A nanobody against a DUF910 family protein

The starting design is a 118-residue nanobody with no reliably predicted way of sitting on its target, a DUF910 family protein from Oceanobacillus. All structures and binding outcomes here are computed, and none comes from an assay.

Target sequence: MNSVYDVRMLLKRFGTFVYSRDRIGDLILMESELEELYKLGFISQQLYISGKLVLQKERNALEEAERGQSHE

Starting design: EVQLVESGGGLVQPGGSLTLSCAASGSIGSNKVMAWYRQAPGKKRELVAGIRDNGGTYYADSVKGRFTISRDNAKNSVYLQMNSLRAEDTAVYYCAVLDVDTAEVSHWGQGTLVTVSS

Here is the predicted structure of the unmutated complex.
């Protein structure tokens, strides 16, 4: 797992396609769906951890960018 | 090496029932998902149901409540009980082994045709 695209394609293989105008909301939902697949035993722990880290890294980057755009 | 052989397909009326079977030759091992996919004419192959060796199950929304996947480890086999069949369930049904480390199918069966028609 190297990108959010890779996680999105993994979830699509299981019939879940997460795409909306809310980029941070999409990442939160994708992490939840990925966790559910892991809990059911449909993906390994290593694949789950890799995907989760990719999603969390992108979410952190988006949240930092939004804070940096605020001016007073 | 694992080989997968599906059986049980056929012609059935709407509202009817059918049971698909998939026998695996050789050891599947642990950390695998046995799954059923289907492909209707002109459509992409889609996941229908999956089952882990520990009994965990997954169903596509389109079949929840109508289809049941089960596993008999002693017979190295999985089954798909299909109830309340509809015309939209007409497809070639494929047995598959999914590798949880890659989330990709490592083995496909040859398929069995299910036709739901009045």
């Amino acid at each position: 797992m190297n990108s959010v695209y890779d996680v999105r394609m993994l979830l699509k293989r299981f019939g879940t396609f997460v795409y909306s105008r809310d980029r941070i909301g999409d990442l939160i939902l994708m992490e939840s769906e990925l966790e559910e697949l892991y809990k059911l035993g449909f993906i390994s722990q290593q694949l789950y951890i890799s995907g989760k880290l990719v999603l969390q890294k992108e979410r952190n980057a988006l949240e930092e960018a939004e804070r940096g755009q605020s001016h007073e | 090496e694992v080989q997968l052989v599906e059986s049980g397909g056929g012609l059935v009326q709407p509202g009817g029932s059918l049971t698909l079977s998939c026998a695996a030759s050789g050891s599947i091992g642990s950390n695998k998902v046995m799954a059923w996919y289907r492909q209707a004419p002109g459509k992409k192959r889609e996941l229908v149901a999956g089952i882990r060796d520990n009994g965990g199950t997954y169903y596509a929304d389109s079949v929840k409540g109508r289809f049941t996947i089960s596993r008999d480890n002693a017979k190295n086999s999985v089954y798909l009980q299909m109830n309340s069949l509809r015309a939209e369930d007409t497809a070639v049904y494929y047995c598959a082994v999914l590798d949880v480390d890659t989330a990709e199918v490592s083995h496909w069966g040859q398929g069995t045709l299910v036709t739901v028609s009045s």

Residues are numbered sequentially along each chain, not by an antibody scheme.

The binder is first modified through G56->N in CDR2, and its predicted affinity rises. A defined pose appears, with N56 resting against target L40 and hydrogen-bonding to its backbone. The amide probably supplies a foothold that glycine cannot. This variant becomes the running best.

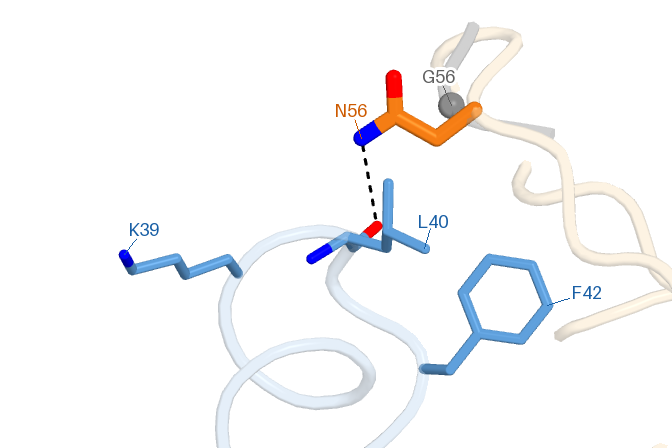
G56->N, with the old residue in gray, the new side chain in orange and target K39, L40 and F42 in blue. Each close-up shows one of several predicted models, with close polar atoms joined by dashes; some don't hold up in repeat predictions, and the text doesn't count them.

Introducing V33->W in CDR1 and L98->Y in CDR3 increases modelled affinity. Position 33 keeps target F42 and adds packing and a hydrogen bond at the G41 backbone. Position 98 keeps target F14 and now also meets F42, bonding to its backbone. Binder framework residue L47 reaches F42 too, while binder R52 and N56 lose contacts with target G41 and L40. Neither substitution can be credited alone, and both carry forward.

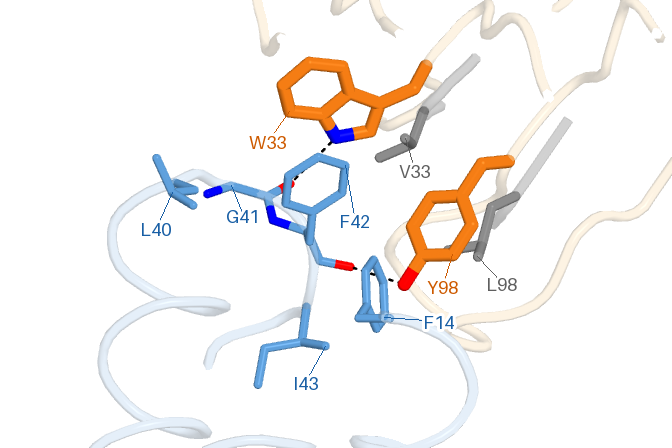
V33->W and L98->Y beside target F14, G41 and F42.

The effect of Y98->M is a large drop in predicted binding relative to the running best. Methionine holds none of tyrosine's contacts with target F14 and F42, and the pose shifts. The ring and hydroxyl seem to help support this particular arrangement, and Y98 stays.

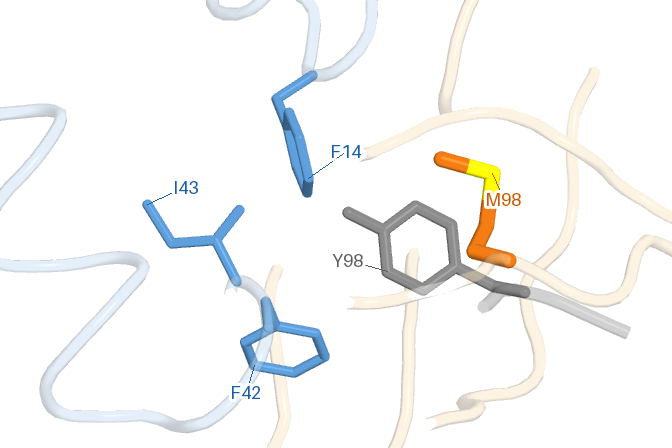
Y98->M with target F14, F42 and I43.

The D101->E variant is predicted to bind far worse and is dropped. At this CDR3 position, either acid only grazes target S44 and L47, so the contacts do not explain the loss.

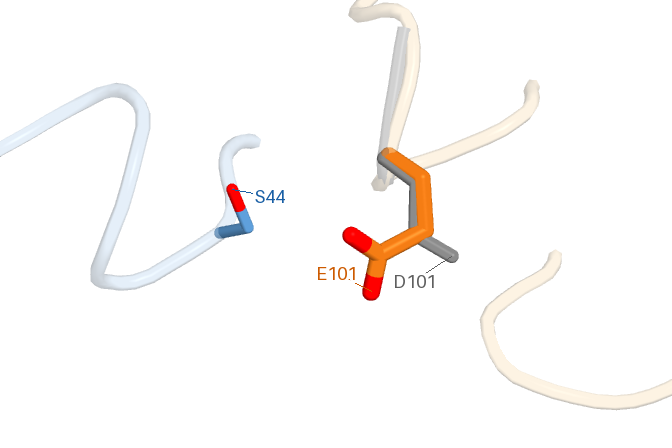
D101->E near target S44.

As for Y58->H in CDR2, the binder ends up with better predicted binding. Tyrosine lies against target L40 and F42, whereas histidine, in a shifted pose, sits among F14, L37 and F42 and hydrogen-bonds to the F14 backbone. A compact ring with polar nitrogens plausibly suits a hydrophobic patch with exposed backbone. Binder W33 turns from target G41 to F14 and the F42 backbone, and binder R52 regains G41. This is the new running best.

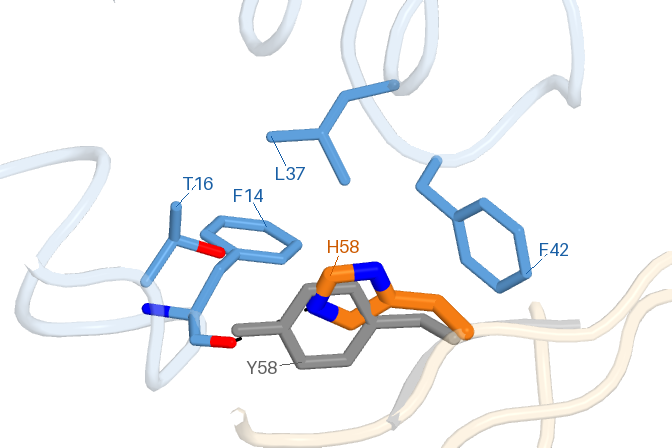
Y58->H with target F14, T16, L37 and F42, the old binder laid onto the new pose.

When the binder is modified through N56->S, its computed affinity falls sharply. In the running best, N56 again touches target L40 and bonds to its backbone. Serine, probably too short, makes no lasting contact, and the backbone bond between binder D61 and target G15 also goes. N56 stays.

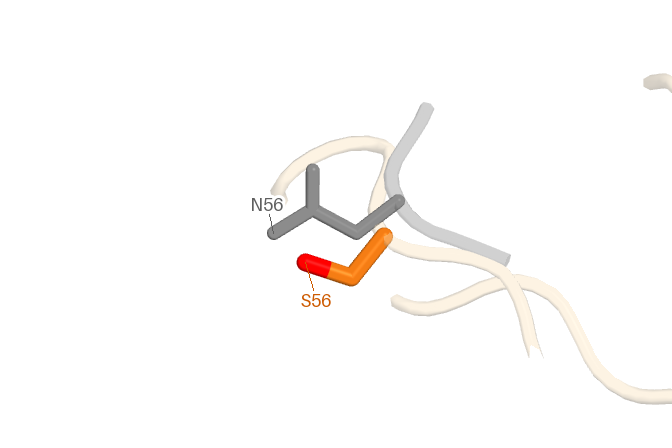
N56->S, the old binder laid onto the new pose, with no target residue close enough to draw.

Introducing A103->V into CDR3 decreases predicted affinity. The backbone hydrogen bond to target R13 survives and valine adds contact with target L47, so the contacts offer no clear cause. Alanine is retained.

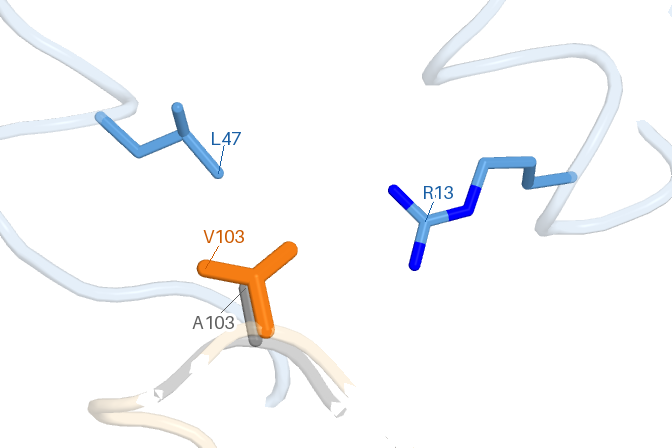
A103->V with target R13 and L47.

With Y98->L, modelled engagement is reduced relative to the running best. Tyrosine now only brushes target R13, F14 and F42, and leucine has no consistent contact. Those light touches may still matter, since new contacts from binder V100 to target S44 and binder A103 to target F14 do not compensate. Y98 stays.

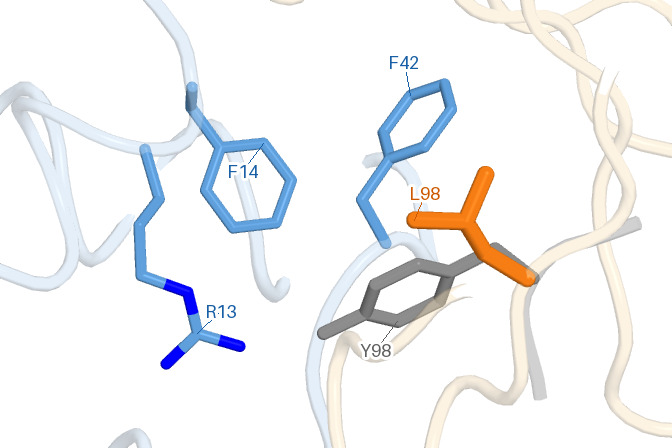
Y98->L with target R13, F14 and F42.

The R52->V variant, in CDR2, is expected to bind far worse. Arginine lies along target G41 and F42 and hydrogen-bonds to the G41 backbone, while valine keeps only F42. CDR3 gains contacts, but binder H58 loses target L37 and binder D61 loses target G15. Arginine's reach and polar tip appear important, and it is kept.

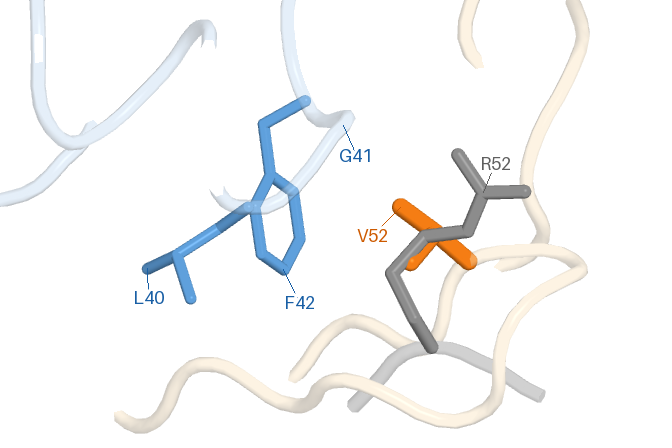
R52->V with target L40, G41 and F42.

As for R52->G with N56->D, predicted binding ends up far worse, and the pair is discarded. No reliable pose remains. Both side chains that bond to the target backbone at L40 and G41 are replaced, which is a likely cause, though their shares cannot be separated.

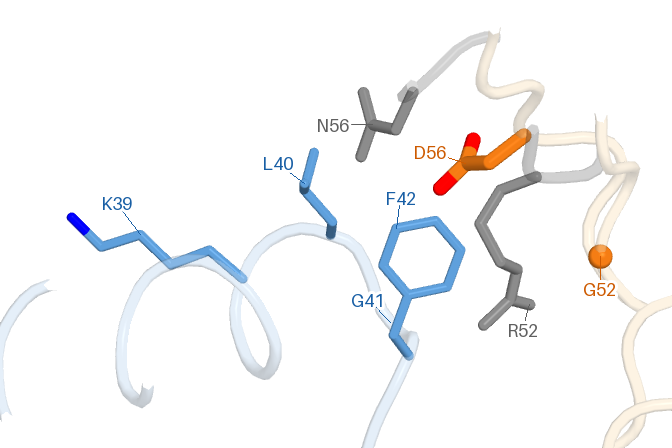
R52->G and N56->D with target K39, L40, G41 and F42.

The binder is modified through W33->V, and its predicted affinity holds about steady. Valine still meets target F42 but gives up F14 and the bond to the F42 backbone. Tryptophan's extra contacts therefore seem dispensable in this setting, although the running best keeps W33.

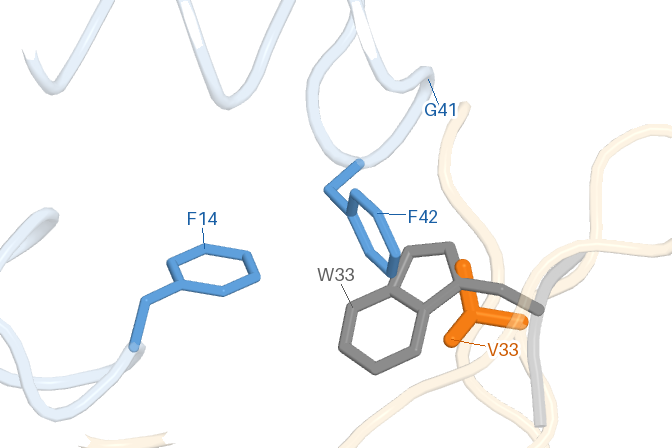
W33->V with target F14, G41 and F42.

Introducing H58->F greatly decreases computed affinity. Phenylalanine retains target F42 but loses F14 and L37, and its ring cannot form the backbone hydrogen bond. Binder D61 also lets go of target G15. Taken with the earlier tyrosine, this suggests that aromatic character alone is insufficient, and H58 stays.

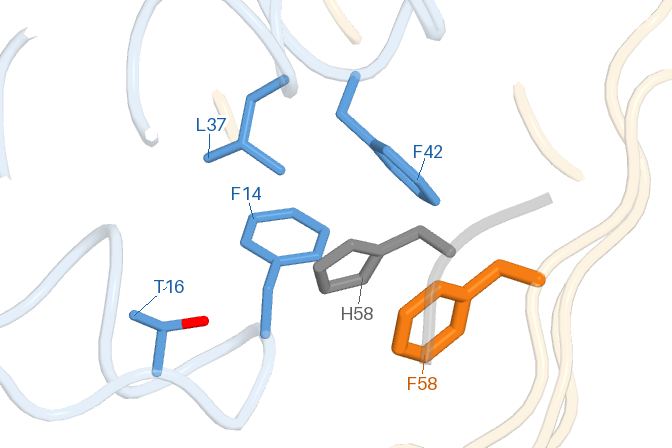
H58->F with target F14, T16, L37 and F42.

The effect of T57->M in CDR2 is much weaker predicted engagement. Threonine only skims target L40 and F42, and methionine finds no stable partner. The pose shifts, taking binder W33 and L47 off target F14. Threonine, which is retained, may matter indirectly by positioning its neighbours.

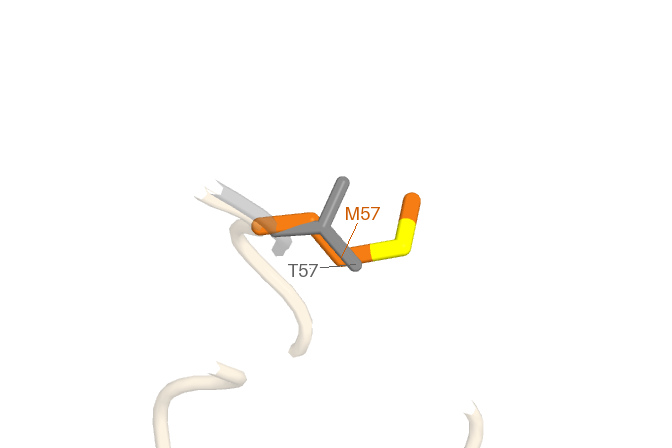
T57->M, the old binder laid onto the new pose, with no target residue near enough to show.

The variant combining Y98->L and A103->V is predicted to bind about as well as the running best, which it does not replace. L98 loses tyrosine's light contacts, while V103 keeps its backbone bond to target R13 and now nestles against L10, R13 and F14. Binder V100 and D101 gain hydrogen bonds to target S44. Each substitution fares worse alone, so together they may let CDR3 settle differently.

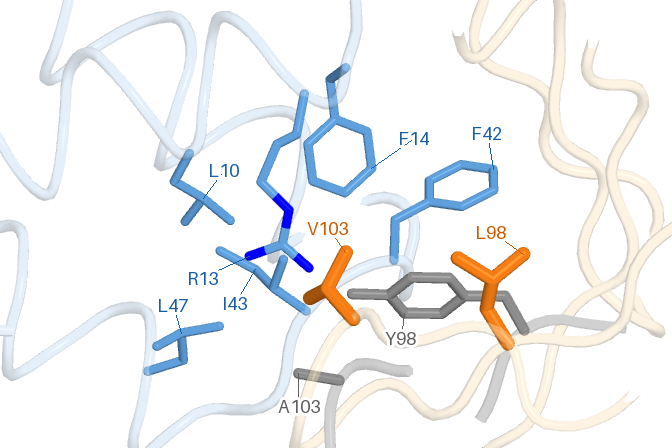
Y98->L and A103->V with target L10, R13, F14 and F42.

As for W33->Y with H58->K, modelled binding ends up far worse, and neither is kept. Y33 touches only target F42. K58 preserves packing against target F14, L37 and F42, but both positions lose their hydrogen bonds to the target backbone. The tolerance for valine at 33 casts suspicion on lysine, though this variant does not isolate it.

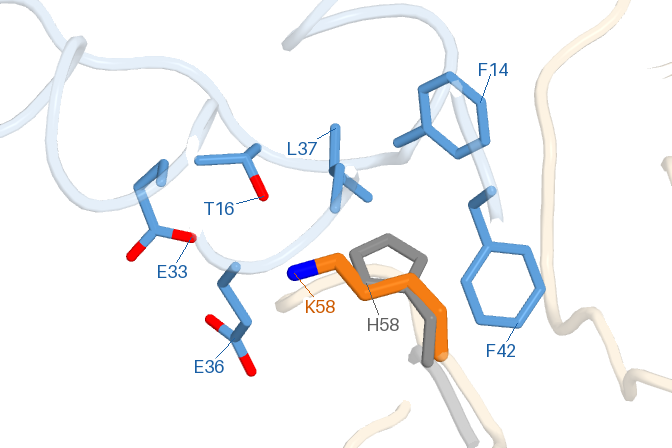
H58->K with target F14, E33, E36, L37 and F42.

When the binder is modified through R52->Y, its predicted affinity falls steeply. Tyrosine scarcely reaches target G41, losing arginine's hydrogen bond there and its contact with F42. The pose shifts, and binder W33 and L47 leave target F14. Bulk apparently cannot stand in for a long, flexible hydrogen-bond donor, and R52 stays.

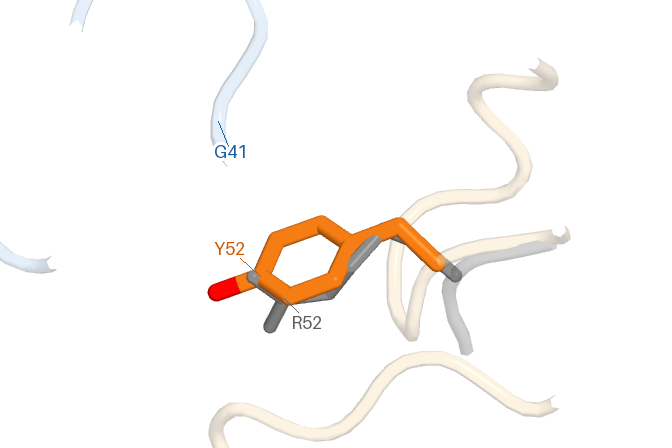
R52->Y near target G41, the old binder laid onto the new pose.

The best design overall carries V33->W, G56->N, Y58->H and L98->Y. It has a confidently modelled interface and is predicted to bind far better than the start.

Final design: EVQLVESGGGLVQPGGSLTLSCAASGSIGSNKWMAWYRQAPGKKRELVAGIRDNGNTHYADSVKGRFTISRDNAKNSVYLQMNSLRAEDTAVYYCAVYDVDTAEVSHWGQGTLVTVSS

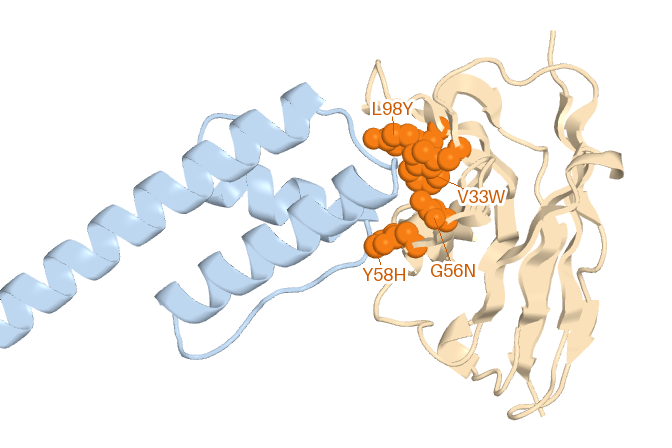
The final complex, with the target in pale blue, the binder in pale orange and side chains that differ from the start as orange spheres.

The predictions favor a binder that covers the target's hydrophobic F14, L37 and F42 while hydrogen-bonding to nearby backbone, where helices give way to loops. CDR2 carries much of this: a long arginine at 52 for target G41, an asparagine amide at 56 for target L40, and a histidine ring at 58 for target F14. Around them, binder L47 meets target F14, binder A60 and D61 meet target G15, binder V100 covers target F42 to S44, and the backbone of binder A103 bonds to target R13.

Binder position 33 accepts either tryptophan or valine against target F42. Tyrosine is favored at 98, with leucine matching it only alongside valine at 103. The predictions argue against trading the hydrogen bonds at 52, 56 and 58 for packing alone, and against lengthening T57 to methionine or D101 to glutamate, however little those binder residues touch the target.